# An antibody Fv against a bacterial winged helix-turn-helix protein

A leucine on one of the target's helices sat at the heart of this site, with aromatic side chains from both antibody chains gathered around it. A run of serines lay beside it, and charged residues lined the edges. The target was a bacterial winged helix-turn-helix domain-containing protein, possibly just one domain of it.

Target sequence: MQYLEEYVYQKIWSELSDTDRNVLFALEGKEEMKIKDLRDKINMSSSLFSTYRDRLEKKGLIDTSKYGFIGLLLPRFSNFVEKQR

Starting Fv: VH: EVQLVESGGGVVQPGRSLRLSCAASGFTFSNDDMHWVRQAPGKGLEWVAVIHYGGTFKYYADSVKGRFTISRDNSKSTLYLQMNNLRAEDTAVYYCAREPDDDDDDDGRPRYRLDYWGQGTLVTVSS VL: QSVLTQPPSVSAAPGQKVTISCSGSSSNIGRRGVSWYQQLPGTAPKLLIYDNKRRPSGIPDRFSGSKSGTSATLGITGLQTGDEADYYCGTQESSEFKTVFGGGTKLTVL

Backbone model:
């Protein structure tokens, strides 16, 4: 199971833009962060950030179910992201 | 009073270049994203490009990607559109428009709008 | 064709009500707020409605907006001859950096 997950994560990662990856890096492995704090950290307008959030949500990489919050959906993907720094 | 004034339009031959300017006043230009929207004679609105208020992120319609470059000079409160390799289908009135940044930290749902528009500048691409 | 679909024209008499429809998809109207613009003859577009139903300052309450699923509607009551214009809906594509507009609706006040 671990090897299959990392194979899938490598494929997903290869398809992300540099900005997609920077948003994921800015989450710092957290399962929950205020959208305001993340936007301030990466200096994005609301409109621009909203587009990257929707892209990453569509790929199943982030959790936006809690109003005003964002986080990594899968803890094991969090570890994978940190290895890519 | 918010004002946006486009300039730089004119008649050019296909394959030539033009640079449009949009002078902004009455607001803090560096806080807002800026757009170019065009309208061919007798046709509807077509979005062209956007530039983020910091100037780093720029996005284009497929029809102009690779030929047009949006830029801004926040110290001069001025938005630009460099249009290279112009084609007949680029003939249009070009508007600049402001997208205010909702600096509300509420829900991550932008209240997208182009709340102020210039009066436009005509670009005619004709042999 | 425009990404968002509007009727090409509508008409009604002064004092009456009209609605203008705007059909999109789950990737735009279904996930993002809709704005409406009025373009009087020979002028630039002007924002009438944003975030589906909000009116900017200075827009009278006889202009209204709503959204249901992947469709949006602009309502205009108490029609005046000065309302004769082209009306456009606009929104963003979710997960893409694109603004999309409808093809426009010509309102004639007879």
């Amino acid at each position: 199971m671990q090897y299959l997950e990392e194979y899938v994560y490598q494929k997903i990662w290869s398809e992300l833009s540099d900005t997609d990856r920077n948003v994921l890096f800015a989450l710092e492995g957290k399962e929950e962060m205020k959208i305001k704090d993340l936007r301030d950290k990466i200096n994005m307008s609301s409109s621009l950030f909203s587009t990257y959030r929707d892209r990453l949500e569509k790929k199943g990489l982030i959790d936006t179910s809690k109003y005003g919050f964002i986080g990594l959906l899968l803890p094991r993907f969090s570890n994978f992201v940190e290895k890519q720094r | 009073e918010v004002q946006l004034v486009e300039s730089g339009g004119g008649v050019v031959q296909p394959g030539r270049s033009l640079r449009l300017s949009c002078a902004a006043s009455g607001f803090t230009f560096s806080n807002d994203d800026m757009h170019w929207v065009r309208q061919a004679p007798g046709k509807g609105l077509e979005w062209v490009a956007v530039i983020h208020y910091g100037g780093t992120f720029k996005y284009y319609a497929d029809s102009v990607k690779g030929r047009f470059t949006i830029s801004r000079d926040n110290s001069k409160s001025t938005l630009y559109l460099q249009m290279n390799n112009l084609r007949a289908e680029d003939t249009a009135v070009y508007y600049c428009a402001r997208e205010p940044d909702d600096d509300d930290d509420d829900d991550g749902r932008p209240r997208y709008r182009l709340d102020y528009w210039g009066q436009g500048t005509l670009v005619t691409v004709s042999s | 064709q425009s990404v968002l679909t509007q009727p090409p024209s509508v008409s009604a008499a002064p004092g009456q009500k009209v609605t203008i429809s705007c059909s999109g998809s789950s990737s735009n109207i279904g996930r993002r707020g809709v704005s409406w613009y009025q373009q009087l003859p020979g002028t630039a577009p002007k924002l009438l409605i944003y975030d589906n139903k909000r009116r900017p300052s200075g827009i009278p309450d006889r202009f209204s907006g709503s959204k249901s699923g992947t469709s949006a509607t602009l309502g205009i009551t108490g029609l005046q001859t000065g309302d004769e214009a082209d009306y456009y809906c606009g929104t963003q594509e979710s997960s893409e950096f694109k603004t999309v507009f409808g093809g426009g609706t010509k309102l004639t006040v007879l």

All structures and binding outcomes here came from computation, and none was measured. Antibody residues are marked heavy or light and numbered sequentially along each chain, while unmarked residues belong to the target. Each mutant was built on, and compared with, the best design so far, called the working design.

## 1. Heavy 109 and light 95

Aspartate in place of heavy Arg109, with leucine in place of light Ser95, was predicted to improve binding greatly. In CDR-H3, the arginine had only grazed Ser46, whereas the aspartate formed a salt bridge with Arg53. In CDR-L3, the leucine packed against Asp54, Arg55 and Lys58, which the serine had scarcely reached. Charge pairing and nonpolar contact with long side-chain stems could both have helped. This became the working design.

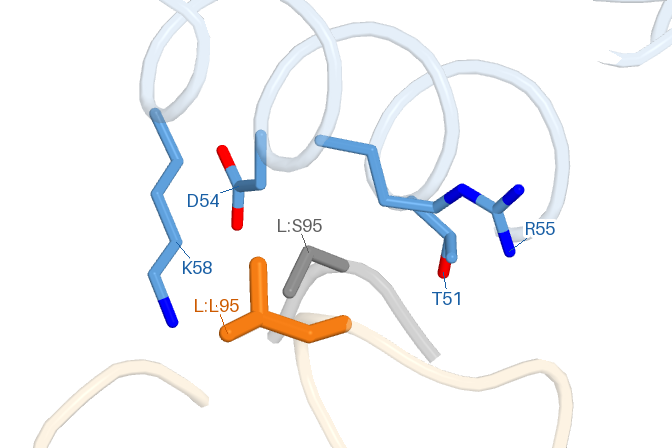
Leucine (orange) in place of light Ser95 (gray), with the target's Thr51, Asp54, Arg55 and Lys58 (blue). In every panel, a dashed line is a polar contact in that particular model; the text counts only contacts that most of the models share.

## 2. Heavy 101 and 105

Predicted affinity was lower with tyrosine in place of heavy Asp101 and valine in place of heavy Asp105. Heavy Asp101 had paired with Arg39, packed against Ser45 and hydrogen-bonded to the Ser46 backbone, but the tyrosine merely brushed Arg39 and Asp40. The valine traded packing against Lys36 for a backbone hydrogen bond to Arg39. Losing the polar contacts at heavy 101 seemed the likelier cost, and the pair was dropped.

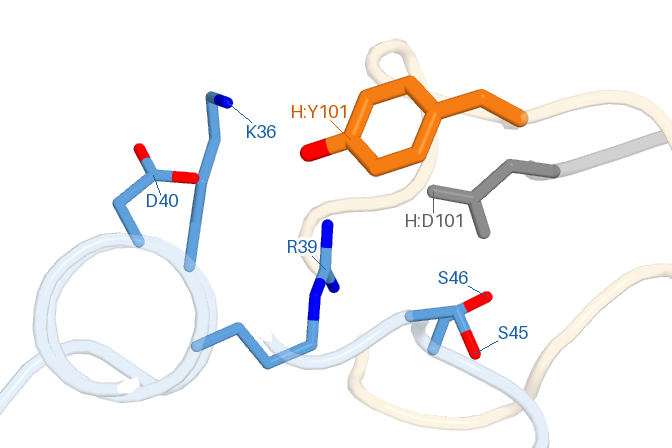
Tyrosine in place of heavy Asp101, with Lys36, Arg39, Asp40, Ser45 and Ser46.

## 3. Light 94

Histidine in place of light Ser94 left predicted affinity essentially unchanged. The serine had hardly touched the target, while the histidine packed against Asp54 and hydrogen-bonded to it. That acid already had a partner in light Arg32, so another may have added little. The serine stayed.

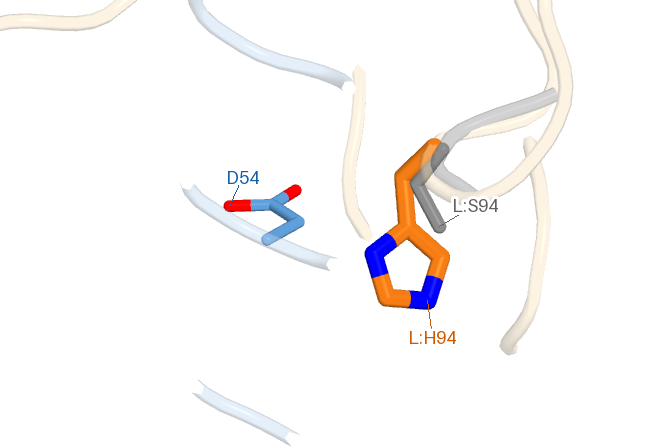
Histidine in place of light Ser94, with Asp54.

## 4. Heavy 52

Glutamine in place of heavy His52 was predicted to improve binding. The histidine in CDR-H2 had hydrogen-bonded to the Asn43 backbone and rested against Leu48. Glutamine did the same, added a bond to the Ser45 backbone and packed against Met44 and Ser45. A flexible amide probably fitted this target loop better than a ring. Light Gln92 also gained a hydrogen bond to Thr51, and the mutation was carried forward.

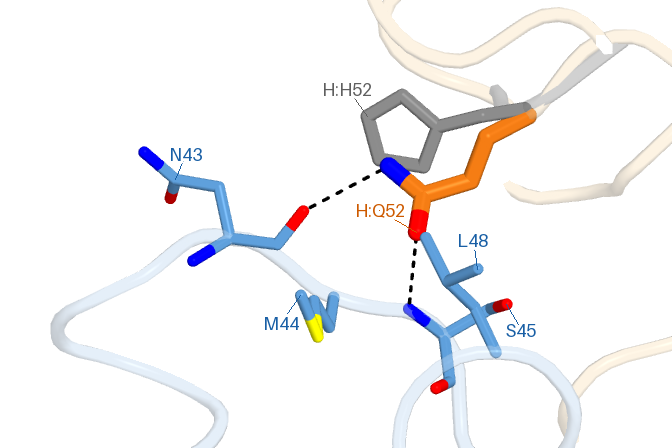
Glutamine in place of heavy His52, with Asn43, Met44, Ser45 and Leu48.

## 5. Heavy 52 and 109

With histidine in place of heavy Gln52 and arginine in place of heavy Asp109, predicted affinity was lower. These reversions removed the glutamine's contacts with Met44 and Ser45 and the aspartate's salt bridge to Arg53, leaving a positive side chain near that arginine. The result agreed with the earlier gains without apportioning the loss. Neither reversion was kept.

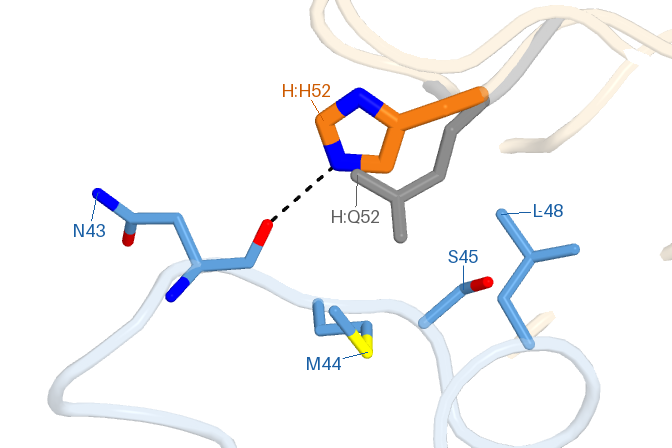
Histidine in place of heavy Gln52, with Asn43, Met44, Ser45 and Leu48.

## 6. Heavy 103 and 111

Lysine in place of heavy Asp103 and proline in place of heavy Arg111 gave higher predicted affinity. Neither original residue had held a steady contact, nor did the proline, but the lysine's backbone hydrogen-bonded to Arg39. Heavy Asp105 gained a backbone bond to Arg39 and heavy Asp106 a salt bridge to Lys36, while heavy Asp101 lost its bridge to Arg39. The benefit may therefore have come from a reshaped CDR-H3. Both mutations entered the working design.

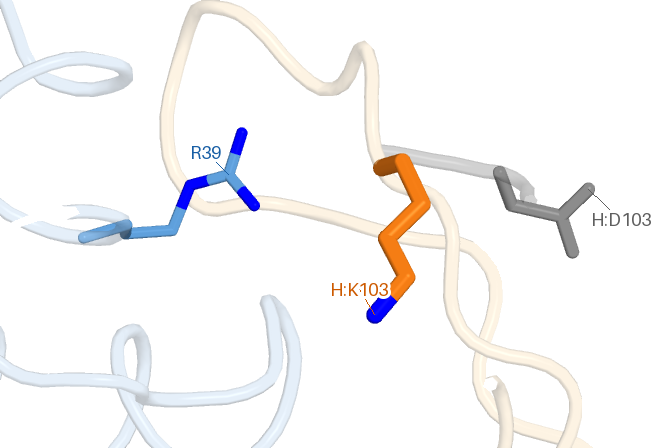
Lysine in place of heavy Asp103, with Arg39 and the previous binder overlaid on the new pose.

## 7. Heavy 33 and light 32

Alanine in place of heavy Asp33, together with proline in place of light Arg32, was predicted to impair binding severely. The aspartate in CDR-H1 had hydrogen-bonded to Ser45, and the arginine in CDR-L1 had bonded to Ser50 and paired with Asp54. Neither new side chain could supply those bonds. The mutant could not be placed reliably on the target, so its contacts were unknown. It was discarded.

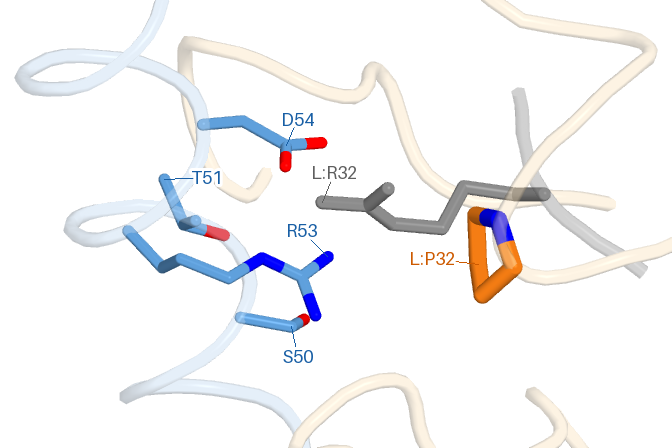
Proline in place of light Arg32, overlaid on the earlier design's pose, with Ser50, Thr51, Arg53 and Asp54.

## 8. Heavy 33 and 52

Glutamate in place of heavy Asp33 and histidine in place of heavy Gln52 lowered predicted affinity. Glutamate kept the bond to Ser45, and histidine matched the contacts glutamine now made, with Asn43 and Leu48. Those local contacts did not explain the decline, although heavy Tyr53 lost Met44 and heavy Asp106 lost Lys36 and Tyr67. The working design stood.

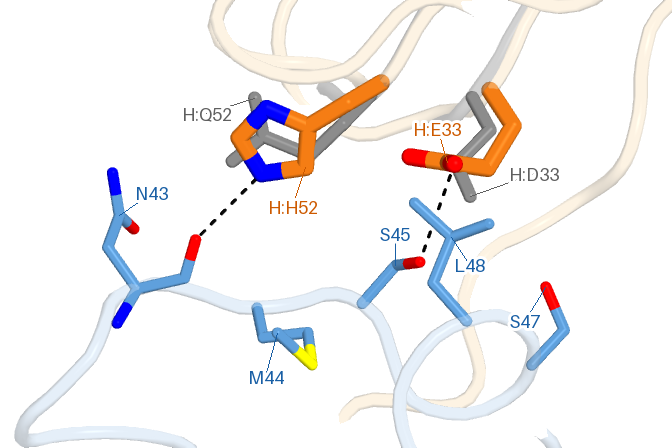
Histidine in place of heavy Gln52 and glutamate in place of heavy Asp33, with Asn43, Met44, Ser45, Ser47 and Leu48.

## 9. Heavy 106

Glutamate in place of heavy Asp106 made little difference to predicted binding. The longer acid still lay against Tyr67 but no longer paired with Lys36, suggesting that this salt bridge contributed little. Aspartate was retained.

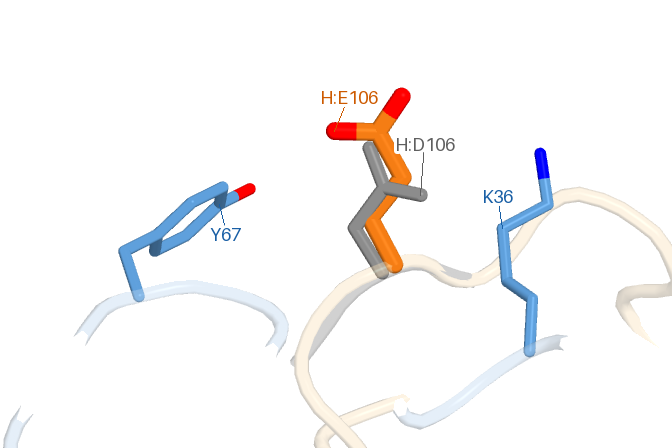
Glutamate in place of heavy Asp106, with Lys36 and Tyr67.

## 10. Heavy 53 and light 96

Predicted affinity fell with serine in place of heavy Tyr53 and threonine in place of light Glu96. The tyrosine had covered Asn43, Met44 and Ser45, whereas the small serine made no lasting contact. Light 96 only skimmed Thr51 in either form, so the missing ring was the more plausible cause. Both mutations were set aside.

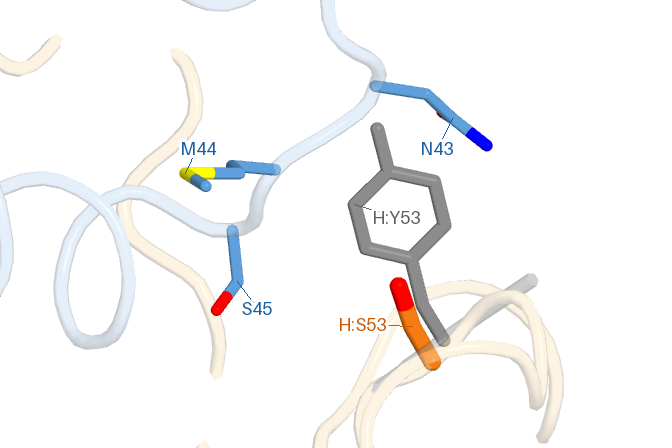
Serine in place of heavy Tyr53, with Asn43, Met44 and Ser45.

## 11. Heavy 33 and 108

Glutamate in place of heavy Asp33, combined with asparagine in place of heavy Gly108, made predicted affinity much lower. Glutamate again bonded to Ser45. Asparagine kept the glycine's backbone bond to Arg53 and also reached Tyr67 and Gly68, while heavy Asp105 lost Ser46 and heavy Asp106 lost Lys36. The new contacts did not account for the drop. The loop may have needed glycine's backbone freedom, though the glutamate could have shared the blame. Neither was adopted.

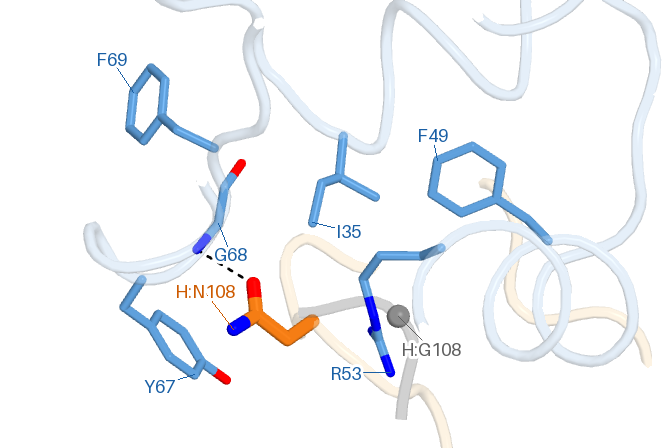
Asparagine in place of heavy Gly108, with Ile35, Phe49, Arg53, Tyr67, Gly68 and Phe69.

## 12. Heavy 102

With glutamate in place of heavy Asp102, predicted affinity held steady. Both residues hydrogen-bonded to Ser46 through their backbone, which probably made side-chain length unimportant. The aspartate remained.

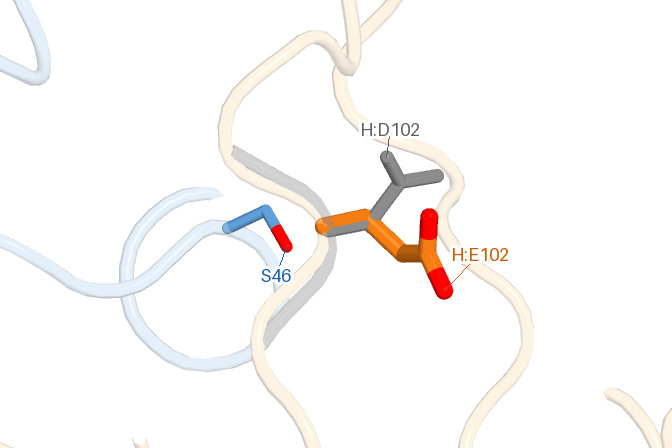
Glutamate in place of heavy Asp102, with Ser46.

## 13. Heavy 101 and light 32

Threonine in place of heavy Asp101 and histidine in place of light Arg32 were predicted to impair binding sharply. Threonine lost the hydrogen bonds to Ser46 and scarcely met Ser45. Histidine, shorter than arginine and mostly uncharged, gave up Ser50 and held Asp54 by a hydrogen bond instead of a salt bridge. Either loss could have been costly, and the mutant was rejected.

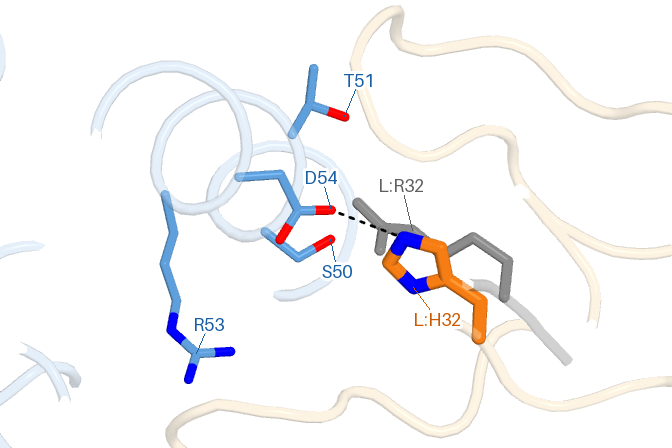
Histidine in place of light Arg32, with Ser50, Thr51, Arg53 and Asp54.

## 14. Heavy 57 and light 92

Leucine in place of both heavy Phe57 and light Gln92 gave lower predicted affinity. The heavy-chain leucine preserved packing against Met44 and Leu48, but the light-chain leucine could not replace glutamine's hydrogen bonds to Thr51 and the Ser47 backbone. That polar loss was the likelier explanation, though it was not tested alone. The pair was not kept.

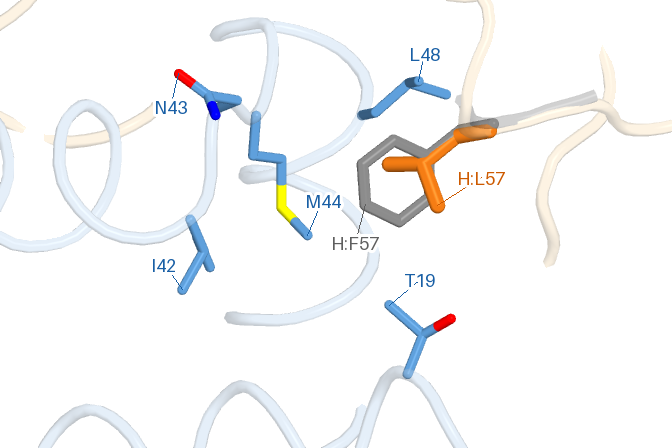
Leucine in place of heavy Phe57, with Thr19, Ile42, Asn43, Met44 and Leu48.

## 15. Heavy 105 and light 97

Threonine in place of heavy Asp105 and valine in place of light Phe97 left predicted binding about level. Threonine lost packing against Ser46 but kept the backbone bond to Arg39. Valine still met Leu48 and exchanged Ser47 for Thr51 and Tyr52, so a ring appeared unnecessary there. The working design was unchanged.

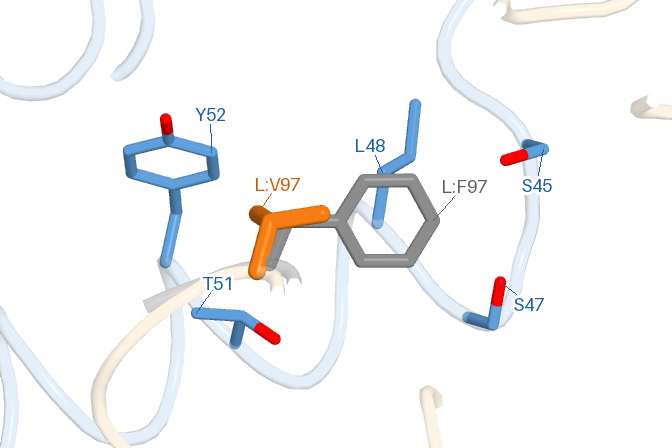
Valine in place of light Phe97, with Ser45, Ser47, Leu48, Thr51 and Tyr52.

## 16. Heavy 106 and light 97

Predicted affinity was also similar with glutamate in place of heavy Asp106 and tryptophan in place of light Phe97. Glutamate again kept Tyr67 and lost Lys36. Tryptophan packed against Leu48 and Thr51 and hydrogen-bonded to Ser47, but heavy Tyr59 lost Leu48 and Tyr52, perhaps offsetting any gain. Neither mutation was carried forward.

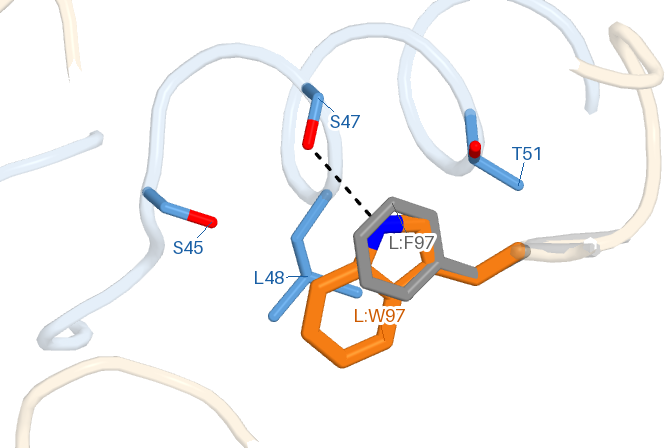
Tryptophan in place of light Phe97, with Ser45, Ser47, Leu48 and Thr51.

## The final design

Mutant 6 was the best overall, with a confidently modelled interface and much higher predicted affinity than the start. It carried heavy Gln52, Lys103, Asp109 and Pro111, and light Leu95.

Final Fv: VH: EVQLVESGGGVVQPGRSLRLSCAASGFTFSNDDMHWVRQAPGKGLEWVAVIQYGGTFKYYADSVKGRFTISRDNSKSTLYLQMNNLRAEDTAVYYCAREPDDKDDDDGDPPYRLDYWGQGTLVTVSS VL: QSVLTQPPSVSAAPGQKVTISCSGSSSNIGRRGVSWYQQLPGTAPKLLIYDNKRRPSGIPDRFSGSKSGTSATLGITGLQTGDEADYYCGTQESLEFKTVFGGGTKLTVL

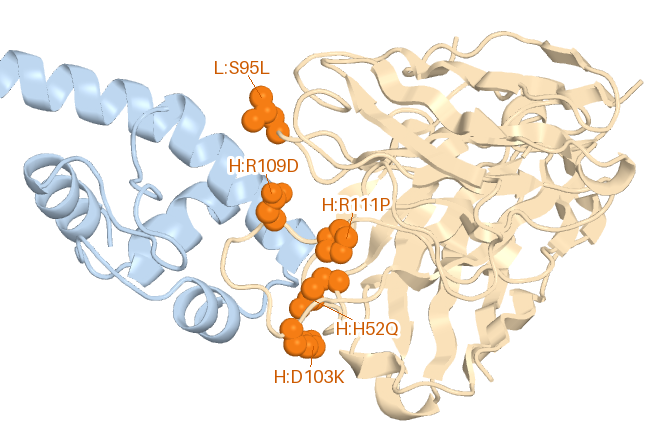
The final complex, with the target pale blue, the binder pale orange and side chains that differ from the start as orange spheres.

## What the target wanted

The predictions favored nonpolar cover over Leu48, supplied by heavy Phe57, heavy Tyr59 and light Phe97, the last of which tolerated smaller and larger hydrophobic replacements. Along Asn43 to Ser45, they favored an amide at heavy 52, the clearest single gain, and a ring at heavy 53.

Most other preferences rested on paired mutations. The serines and Thr51 appeared to want precise polar partners: aspartates at heavy 33 and 101, glutamine at light 92, and arginine at light 32, which also paired with Asp54. Leucine at light 95 suited the stems of Arg55 and Lys58. An acid at heavy 109 was favored near Arg53, although its salt bridge was absent from the final model.

The predictions argued against stripping those polar partners, shrinking heavy Tyr53 or replacing heavy Gly108. Longer acids at heavy 102 and 106, and histidine at light 94, brought no predicted benefit.